Client: The target is the bacterial DNA-invertase Hin: MTGQRIGYIRVSTFDQNPERQLEGVKVDRAFSDKASGKDVKRPQLEALISFARTGDTVVVHSMDRLARNLDDLRRIVQTLTQRGVHIEFVKEHLSFTGEDSPMANLMLSVMGALLQS

The starting minibinder is: SRRIRRMVRRAVRAIAPFLRALAEDGSEEAARNLRRLRRRRRRIIDAFTPLYERQHRERRARGEPVDD

Modelled complex:
Amino acid sequence: MTGQRIGYIRVSTFDQNPERQLEGVKVDRAFSDKASGKDVKRPQLEALISFARTGDTVVVHSMDRLARNLDDLRRIVQTLTQRGVHIEFVKEHLSFTGEDSPMANLMLSVMGALLQS
Amino acid sequence: SRRIRRMVRRAVRAIAPFLRALAEDGSEEAARNLRRLRRRRRRIIDAFTPLYERQHRERRARGEPVDD
Repeated sequence: MTGQRIGYIRVSTFDQNPERQLEGVKVDRAFSDKASGKDVKRPQLEALISFARTGDTVVVHSMDRLARNLDDLRRIVQTLTQRGVHIEFVKEHLSFTGEDSPMANLMLSVMGALLQS
Repeated sequence: SRRIRRMVRRAVRAIAPFLRALAEDGSEEAARNLRRLRRRRRRIIDAFTPLYERQHRERRARGEPVDD
């Protein structure tokens, strides 16, 4: 039994082709947020995080579509991987698998080191 | 050990495009962190490689799955 592949798409007001972010990528369900000016609310990302279950895979085009800064990226990745939810970033060709992933732990540690002044 | 160092290098390299994209969108924080990453890249790789080599050795000693 395999988990679901859940897409997350974030588009700007000027993005006329949001569906191209995950074009050709297999997803079972997608959540999409729009950026509007300085408003950075992400209700669909919050819904996705609540929806995802152990064994699911979250698919995002790139890290900058998922997170607004280093701390934000680290927190989202930690939340998902601690639940056994996998993450794939298409552009970066990176996958984070489960809470025991050595690559995920390494990325989180490097991000933490950069956050220290 | 050369495989672990390659993993550490990959992890460090994967962060740079993210910070670059945010900096190009106007984030001064991301630009600062990108400069910090570029300046410290070698030190970060050197510092984290032995830590993950030790983790790899300990996981293997416990019989847990590891990347070879």

Consultant: All structures and binding outcomes here are computed, not measured.

Client: The first mutant changes binder Ile15 to Val, Asn33 to Gln, Phe48 to Ile and His56 to Leu. On the target, Ile15 touches Val110 and Met111, Asn33 touches Leu70, and Phe48 covers Leu106, Ser109, Val110 and Ala113. Should it keep, gain or lose binding?

Consultant: It is predicted to gain, and becomes the reference. Val15 adds target Met107, Gln33 keeps Leu70, and Ile48 retains Ser109 and Val110. Binder Met7 now reaches target Leu106. Smaller side chains may let the helices settle better, but no mutation is isolated.

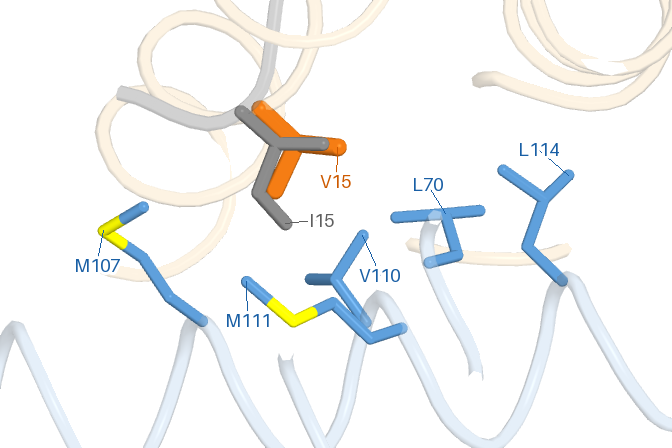
Ile15 to Val near Met107, Val110 and Met111, with the old side chain gray, the new orange and target residues blue. These views use one predicted model apiece and draw its polar contacts as dashes; a bond that most other predictions lack is treated as absent in the text.

Client: What do Arg10 to Lys, Phe18 to Ile, Leu19 to Phe and Leu22 to Ala do? Phe18 sits among target Met63, Asp64, Ala67, Asn69, Leu70 and Leu73; the others touch Met103, Leu70, and Asp64 and Arg68, respectively.

Consultant: They greatly weaken predicted binding, leaving no reliable pose. Losing the ring that fills that largely hydrophobic pocket is one plausible cause.

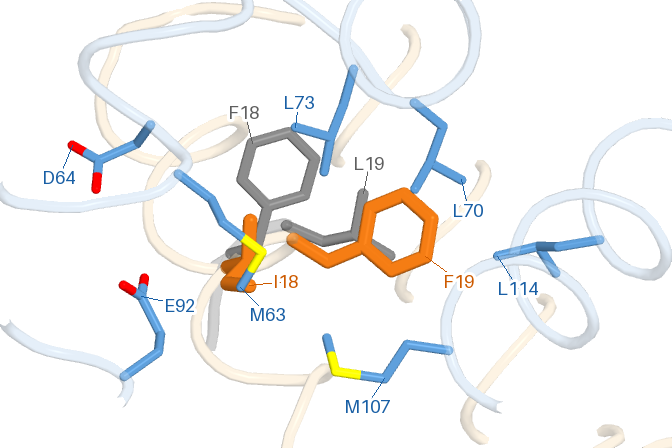
Phe18 to Ile and Leu19 to Phe, overlaid on the earlier pose near target Met63, Leu70 and Leu73.

Client: Val15 to Ile, Arg38 to Glu, Arg43 to Leu and Pro50 to Ala: gain, loss or wash? Only Val15 has steady contacts, with target Met107, Val110 and Met111.

Consultant: A predicted gain, and the new reference. Ile15 keeps Met107 and Val110, while binder Arg36 hydrogen-bonds to the backbone of target Gln116. The other three remain outside the interface, though removing a proline and some crowded positive charge may steady the second helix.

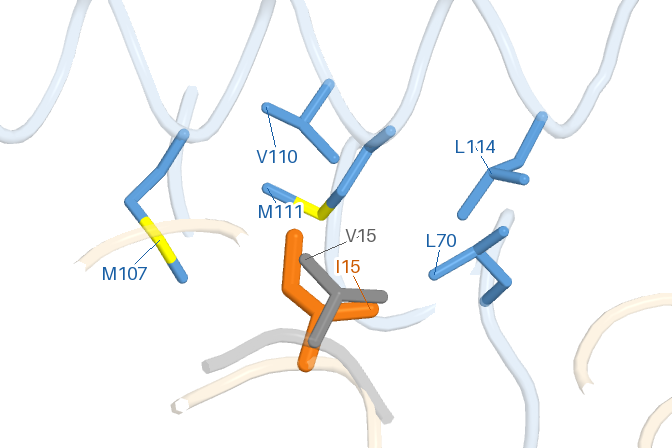
Val15 to Ile beside target Met107, Val110 and Met111.

Client: Met7, on the first helix, lies against target Pro102, Met103 and Leu106. How would you describe the impact of Met7 to Phe?

Consultant: Negative, in the prediction. Phe7 loses Pro102, perhaps because a rigid ring follows this surface less well than flexible methionine.

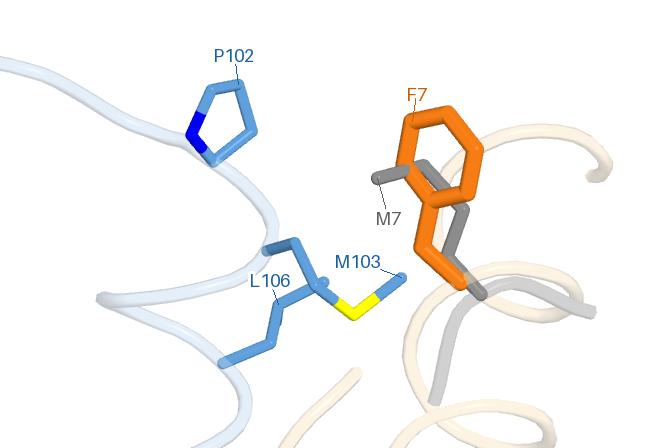
Met7 to Phe beside target Pro102, Met103 and Leu106.

Client: Should Ile15 to Val, Glu28 to Pro, Arg32 to Ala and Val66 to Asp keep, gain or lose binding? Only Ile15 touches the target, at Met107 and Val110.

Consultant: They are expected to lose binding. Val15 regains target Met111, while binder Met7 loses Met103. Valine also featured in an improvement, so the other mutations may be responsible.

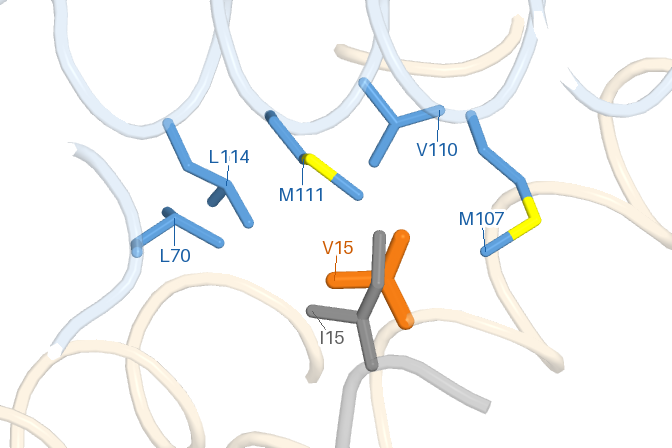
Ile15 to Val near target Met107, Val110 and Met111.

Client: What about Val12 to Phe, Gln33 to Gly, Ile48 to Met and Arg59 to Glu? Val12 and Ile48 share target Val110, Gln33 touches Leu70, and Arg59 forms a salt bridge with Asp100.

Consultant: Predicted binding weakens sharply and the pose shifts. Phe12 finds no steady contact, Gly33 leaves Leu70, and the salt bridge disappears. The ring may be too bulky, and glutamate could repel Asp100.

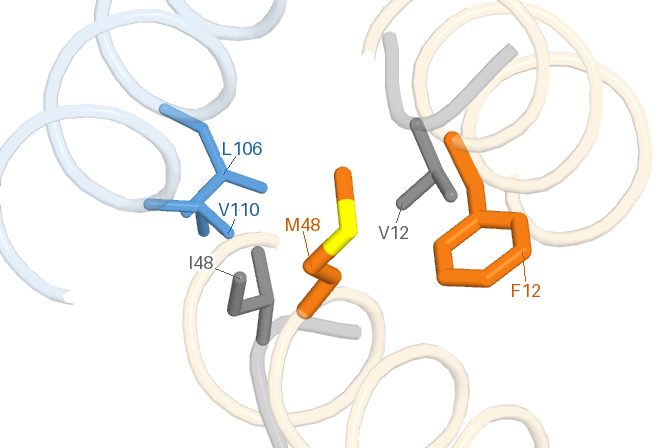
Ile48 to Met and Val12 to Phe near target Leu106 and Val110, with the old binder overlaid on the new pose.

Client: Ala11 rests on target Met107. Ala11 to Lys: gain, loss or wash?

Consultant: A predicted wash, so the reference stays. In a shifted pose, Lys11 lies along target Leu94, Phe96, Met103 and Met107, hydrogen-bonds to the Ser95 backbone and pairs with Asp100. Binder Met7 and Val8 lose Leu106, which may cancel the benefit.

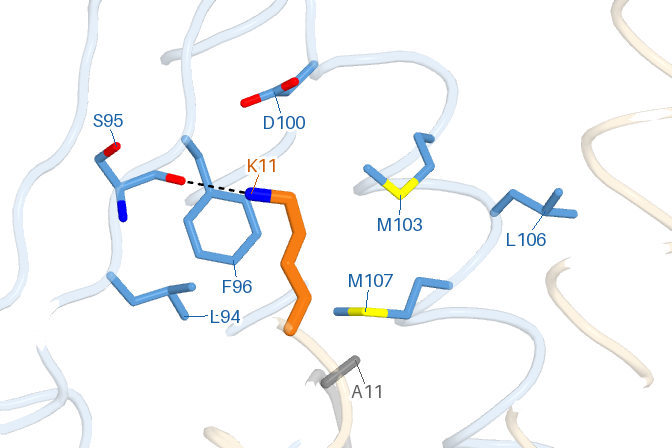
Ala11 to Lys among target Leu94, Ser95, Phe96 and Asp100.

Client: How would you rate Val8 to Ile, Phe18 to Met, Leu37 to Ile and Asp68 to Val? Val8 touches target Leu106, Phe18 fills its pocket, Leu37 touches Leu114, and Asp68 is free.

Consultant: Strongly negative, as modelled. Met18 loses target Ala67 and Leu70, while binder Val12 and Ile15 slip off Val110. Methionine may fill the pocket less well, though its effect isn't isolated.

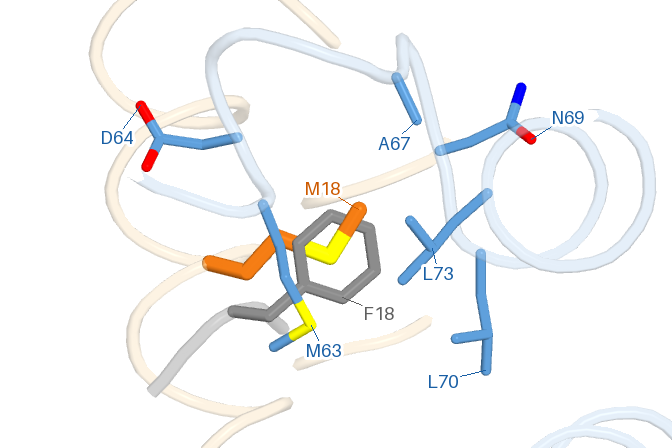
Phe18 to Met near target Met63, Ala67, Leu70 and Leu73.

Client: Should Phe18 to Arg, Glu28 to Pro, Ile48 to Ala and Tyr52 to Phe keep, gain or lose binding? Besides pocket-bound Phe18, Ile48 touches target Ser109 and Val110, and Tyr52 touches Leu106.

Consultant: A large loss is expected, with no dependable pose. Burying a charge among leucines is probably costly, and alanine offers Val110 little surface.

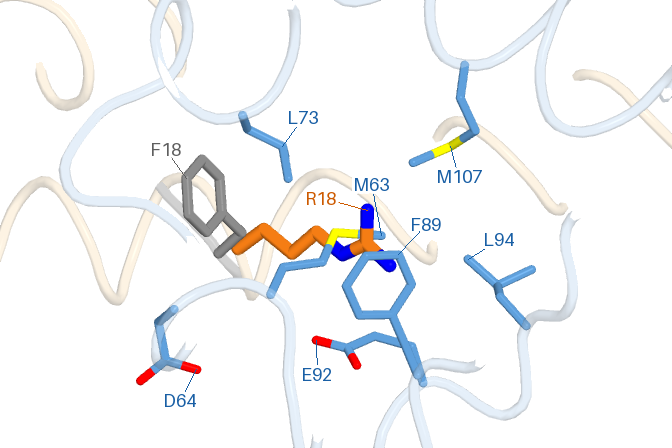
Phe18 to Arg, overlaid on the earlier pose near target Met63, Asp64 and Leu73.

Client: Leu37, on the second helix, meets target Leu114. What does Leu37 to Phe do?

Consultant: It greatly weakens predicted binding. Phe37 trades Leu114 for Met111, binder Ile15 loses Val110, and Arg36 loses its bond to target Gln116. The ring seems too large for this spot.

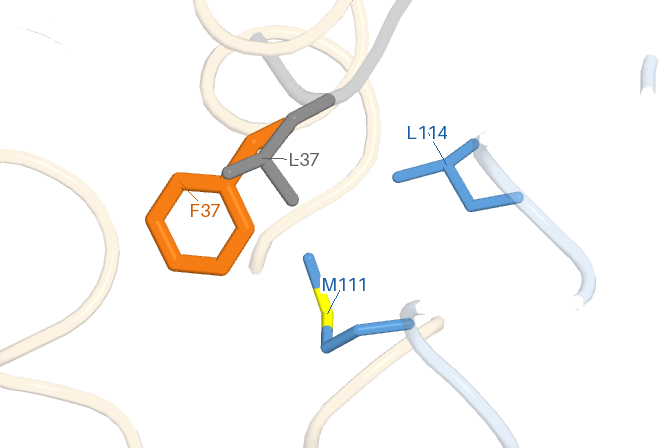
Leu37 to Phe beside target Met111 and Leu114.

Client: Phe18 to Lys, Gln33 to Arg, Leu43 to Ala and Ala47 to Gly: gain, loss or wash? The first two share target Leu70; the others have no steady partner.

Consultant: A large predicted loss. The binder adopts another pose, with Lys18 and Arg33 off the target. Charges probably suit the Leu70 patch poorly, and glycine may loosen the helix.

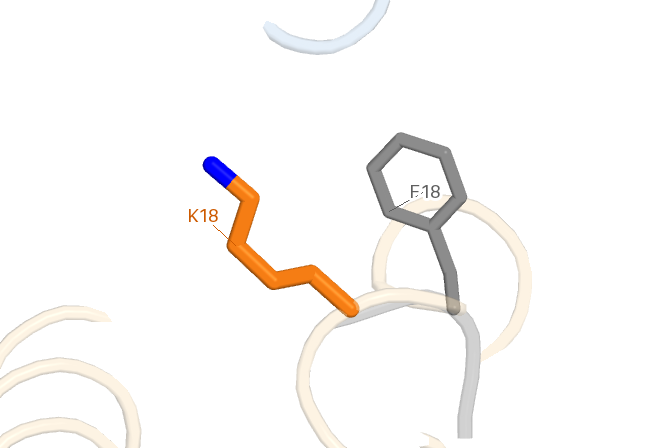
Phe18 to Lys, with the old binder overlaid on the new pose and no target residue close enough to draw.

Client: How would you describe Met7 to Val, Phe18 to Trp, Ala21 to Arg and Arg36 to Gln? Met7 spans target Pro102, Met103 and Leu106, Phe18 and Ala21 share Asp64, and Arg36 bonds to Gln116.

Consultant: Negative in the prediction, with a shifted pose. Trp18 keeps the pocket and hydrogen-bonds to Asp64. Arg21 pairs with Asp64 but nears like-charged target Lys91. Val7 retains only Met103 and Gln36 loses the bond, which may outweigh those additions.

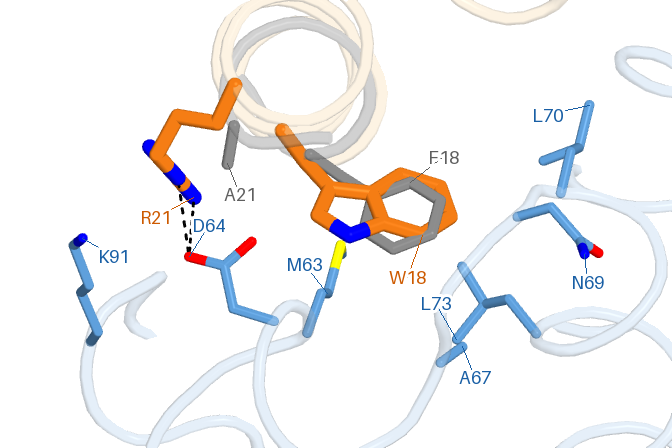
Phe18 to Trp and Ala21 to Arg near target Asp64, Leu70 and Lys91.

Client: Ala21 touches just target Asp64. Should Ala21 to Tyr keep, gain or lose binding?

Consultant: It is predicted to gain, and becomes the reference. Tyr21 lies against Asp64 and hydrogen-bonds to target Arg65. A ring with a hydroxyl seems suited to this polar pocket rim.

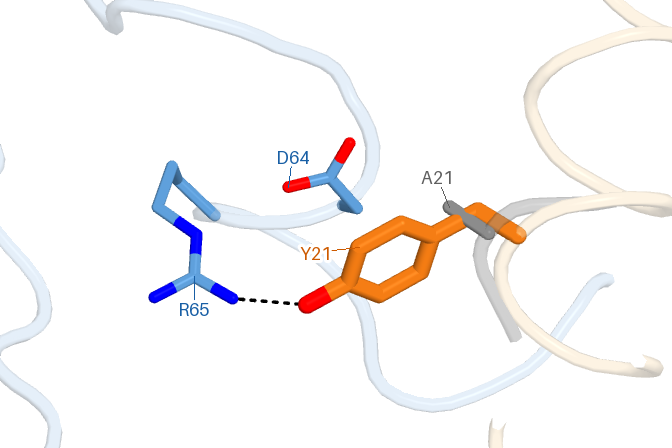
Ala21 to Tyr beside target Asp64 and Arg65.

Client: Ile15 sits on target Met107 and Val110. What does Ile15 to Phe do?

Consultant: It sharply weakens predicted binding. Phe15 reaches target Met63, Leu70, Leu73 and Met111 instead, and binder Met7 and Val8 lose Leu106. Its bulk probably displaces the first helix.

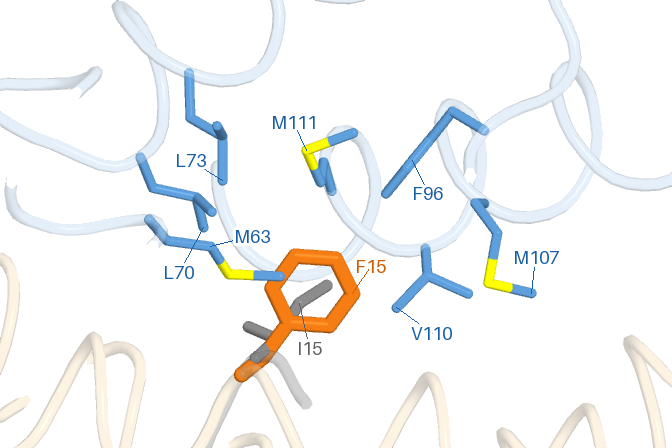
Ile15 to Phe among target Met63, Leu70, Leu73 and Met111.

Client: Arg10 to Leu, Ala14 to Val, Leu22 to Ile and Arg59 to Glu: gain, loss or wash? Arg10 bonds to the target His93 backbone, Ala14 grazes the Met63 area, Leu22 touches Arg68 and Asn69, and Arg59 pairs with Asp100.

Consultant: A large predicted loss. Val14 packs more closely, but both arginines' polar links vanish and Ile22 only brushes Arg68. Those losses probably dominate.

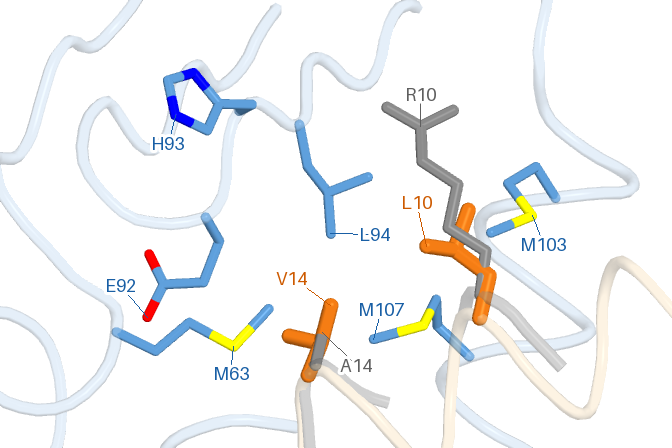
Ala14 to Val and Arg10 to Leu near target Met63, His93, Leu94 and Met103.

Client: How would you rate Ala14 to Ile, Phe18 to Arg, Leu22 to Lys and Tyr52 to Arg? The first three sit in or around the pocket; Tyr52 touches target Leu106.

Consultant: Strongly negative, as computed. In a different pose, those three leave the target and Arg52 hydrogen-bonds to Leu114 and Ser117. Charging the hydrophobic face likely undoes the original fit.

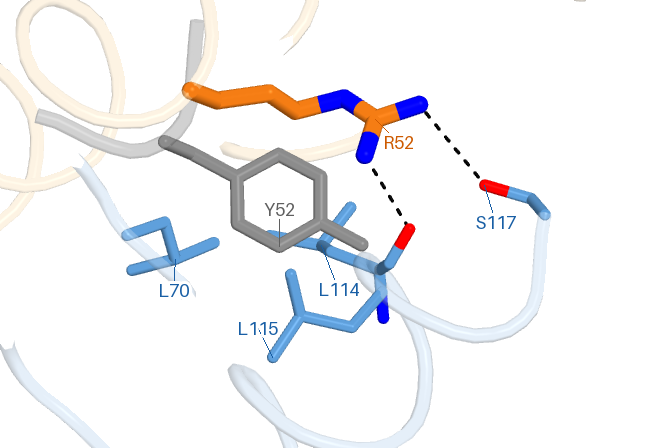
Tyr52 to Arg near target Leu70, Leu114 and Ser117, with the old binder overlaid on the new pose.

Client: Should Met7 to Gly, Phe18 to Ile, Leu19 to Arg and Arg36 to Phe keep, gain or lose binding? Met7 reaches target Leu106, Phe18 and Leu19 share Leu70, and Arg36 bonds to the Leu114 and Gln116 backbone.

Consultant: A heavy loss is expected, and no trustworthy pose emerges. Several anchors change together, so blame can't be assigned.

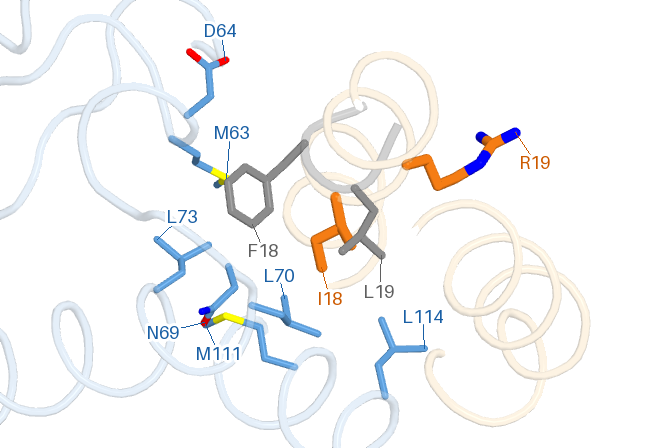
Phe18 to Ile and Leu19 to Arg, overlaid on the earlier pose near target Met63, Leu70 and Leu73.

Client: What do Arg10 to Ile, Val12 to Asp, Arg36 to Tyr and Tyr52 to Phe do? Both arginines bond to the target's backbone, Val12 touches Val110, and Tyr52 touches Leu106.

Consultant: Predicted binding falls steeply, without a reliable pose. Aspartate against hydrophobic Val110 and the loss of both arginines are plausible causes.

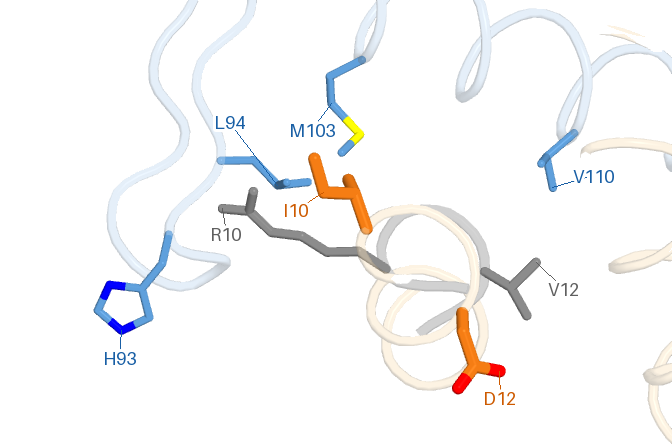
Arg10 to Ile and Val12 to Asp, overlaid on the earlier pose near target His93 and Val110.

Client: Ala16 to Asp, Phe18 to Arg, Arg36 to Gly and Ile48 to Ala: gain, loss or wash? Ala16 is free; the others hold the target's pocket, Gln116 backbone and Val110, respectively.

Consultant: A large predicted loss, with the pose uncertain. Removing anchors from both helices probably leaves too little grip.

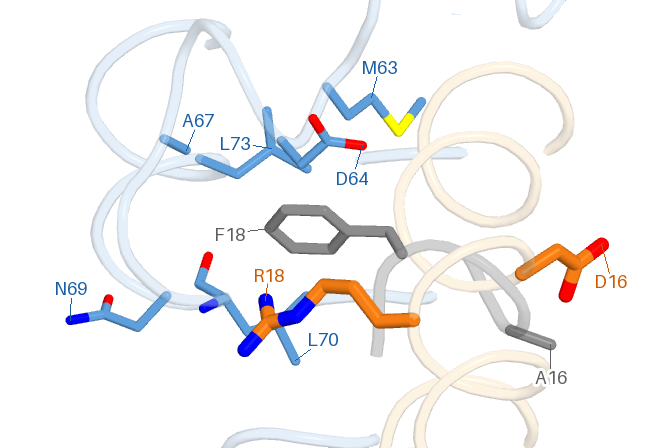
Phe18 to Arg and Ala16 to Asp, overlaid on the earlier pose near target Asp64, Leu70 and Leu73.

Client: Which design is best overall?

Consultant: The Tyr21 reference, which also carries Gln33, Glu38, Leu43, Ile48, Ala50 and Leu56. It has a confident modelled interface and is predicted to bind far better than the start: SRRIRRMVRRAVRAIAPFLRYLAEDGSEEAARQLRRLERRRRLIIDAITALYERQLRERRARGEPVDD

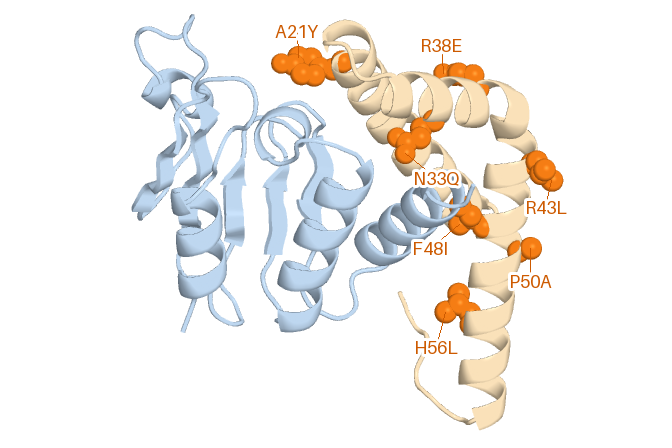
The final complex, with the target pale blue, the binder pale orange and side chains that differ from the start as orange spheres.

Client: What does this target want from a binder?

Consultant: The predictions favor modest hydrophobic side chains along the target helix from Pro102 to Leu114: binder Met7, Val8, Val12, Ile15, Leu37 and Ile48. They also favor Phe18 in the Met63, Leu70 and Leu73 pocket, flanked by Leu19 and Leu22, although Phe18 is never changed alone. At the edges, Tyr21 helps by itself, and the best design keeps Arg10 and Arg36 for backbone hydrogen bonds and Arg59 for target Asp100. Avoid phenylalanine at binder positions 7, 15 and 37 and, less certainly, charges at 12, 18 and 19.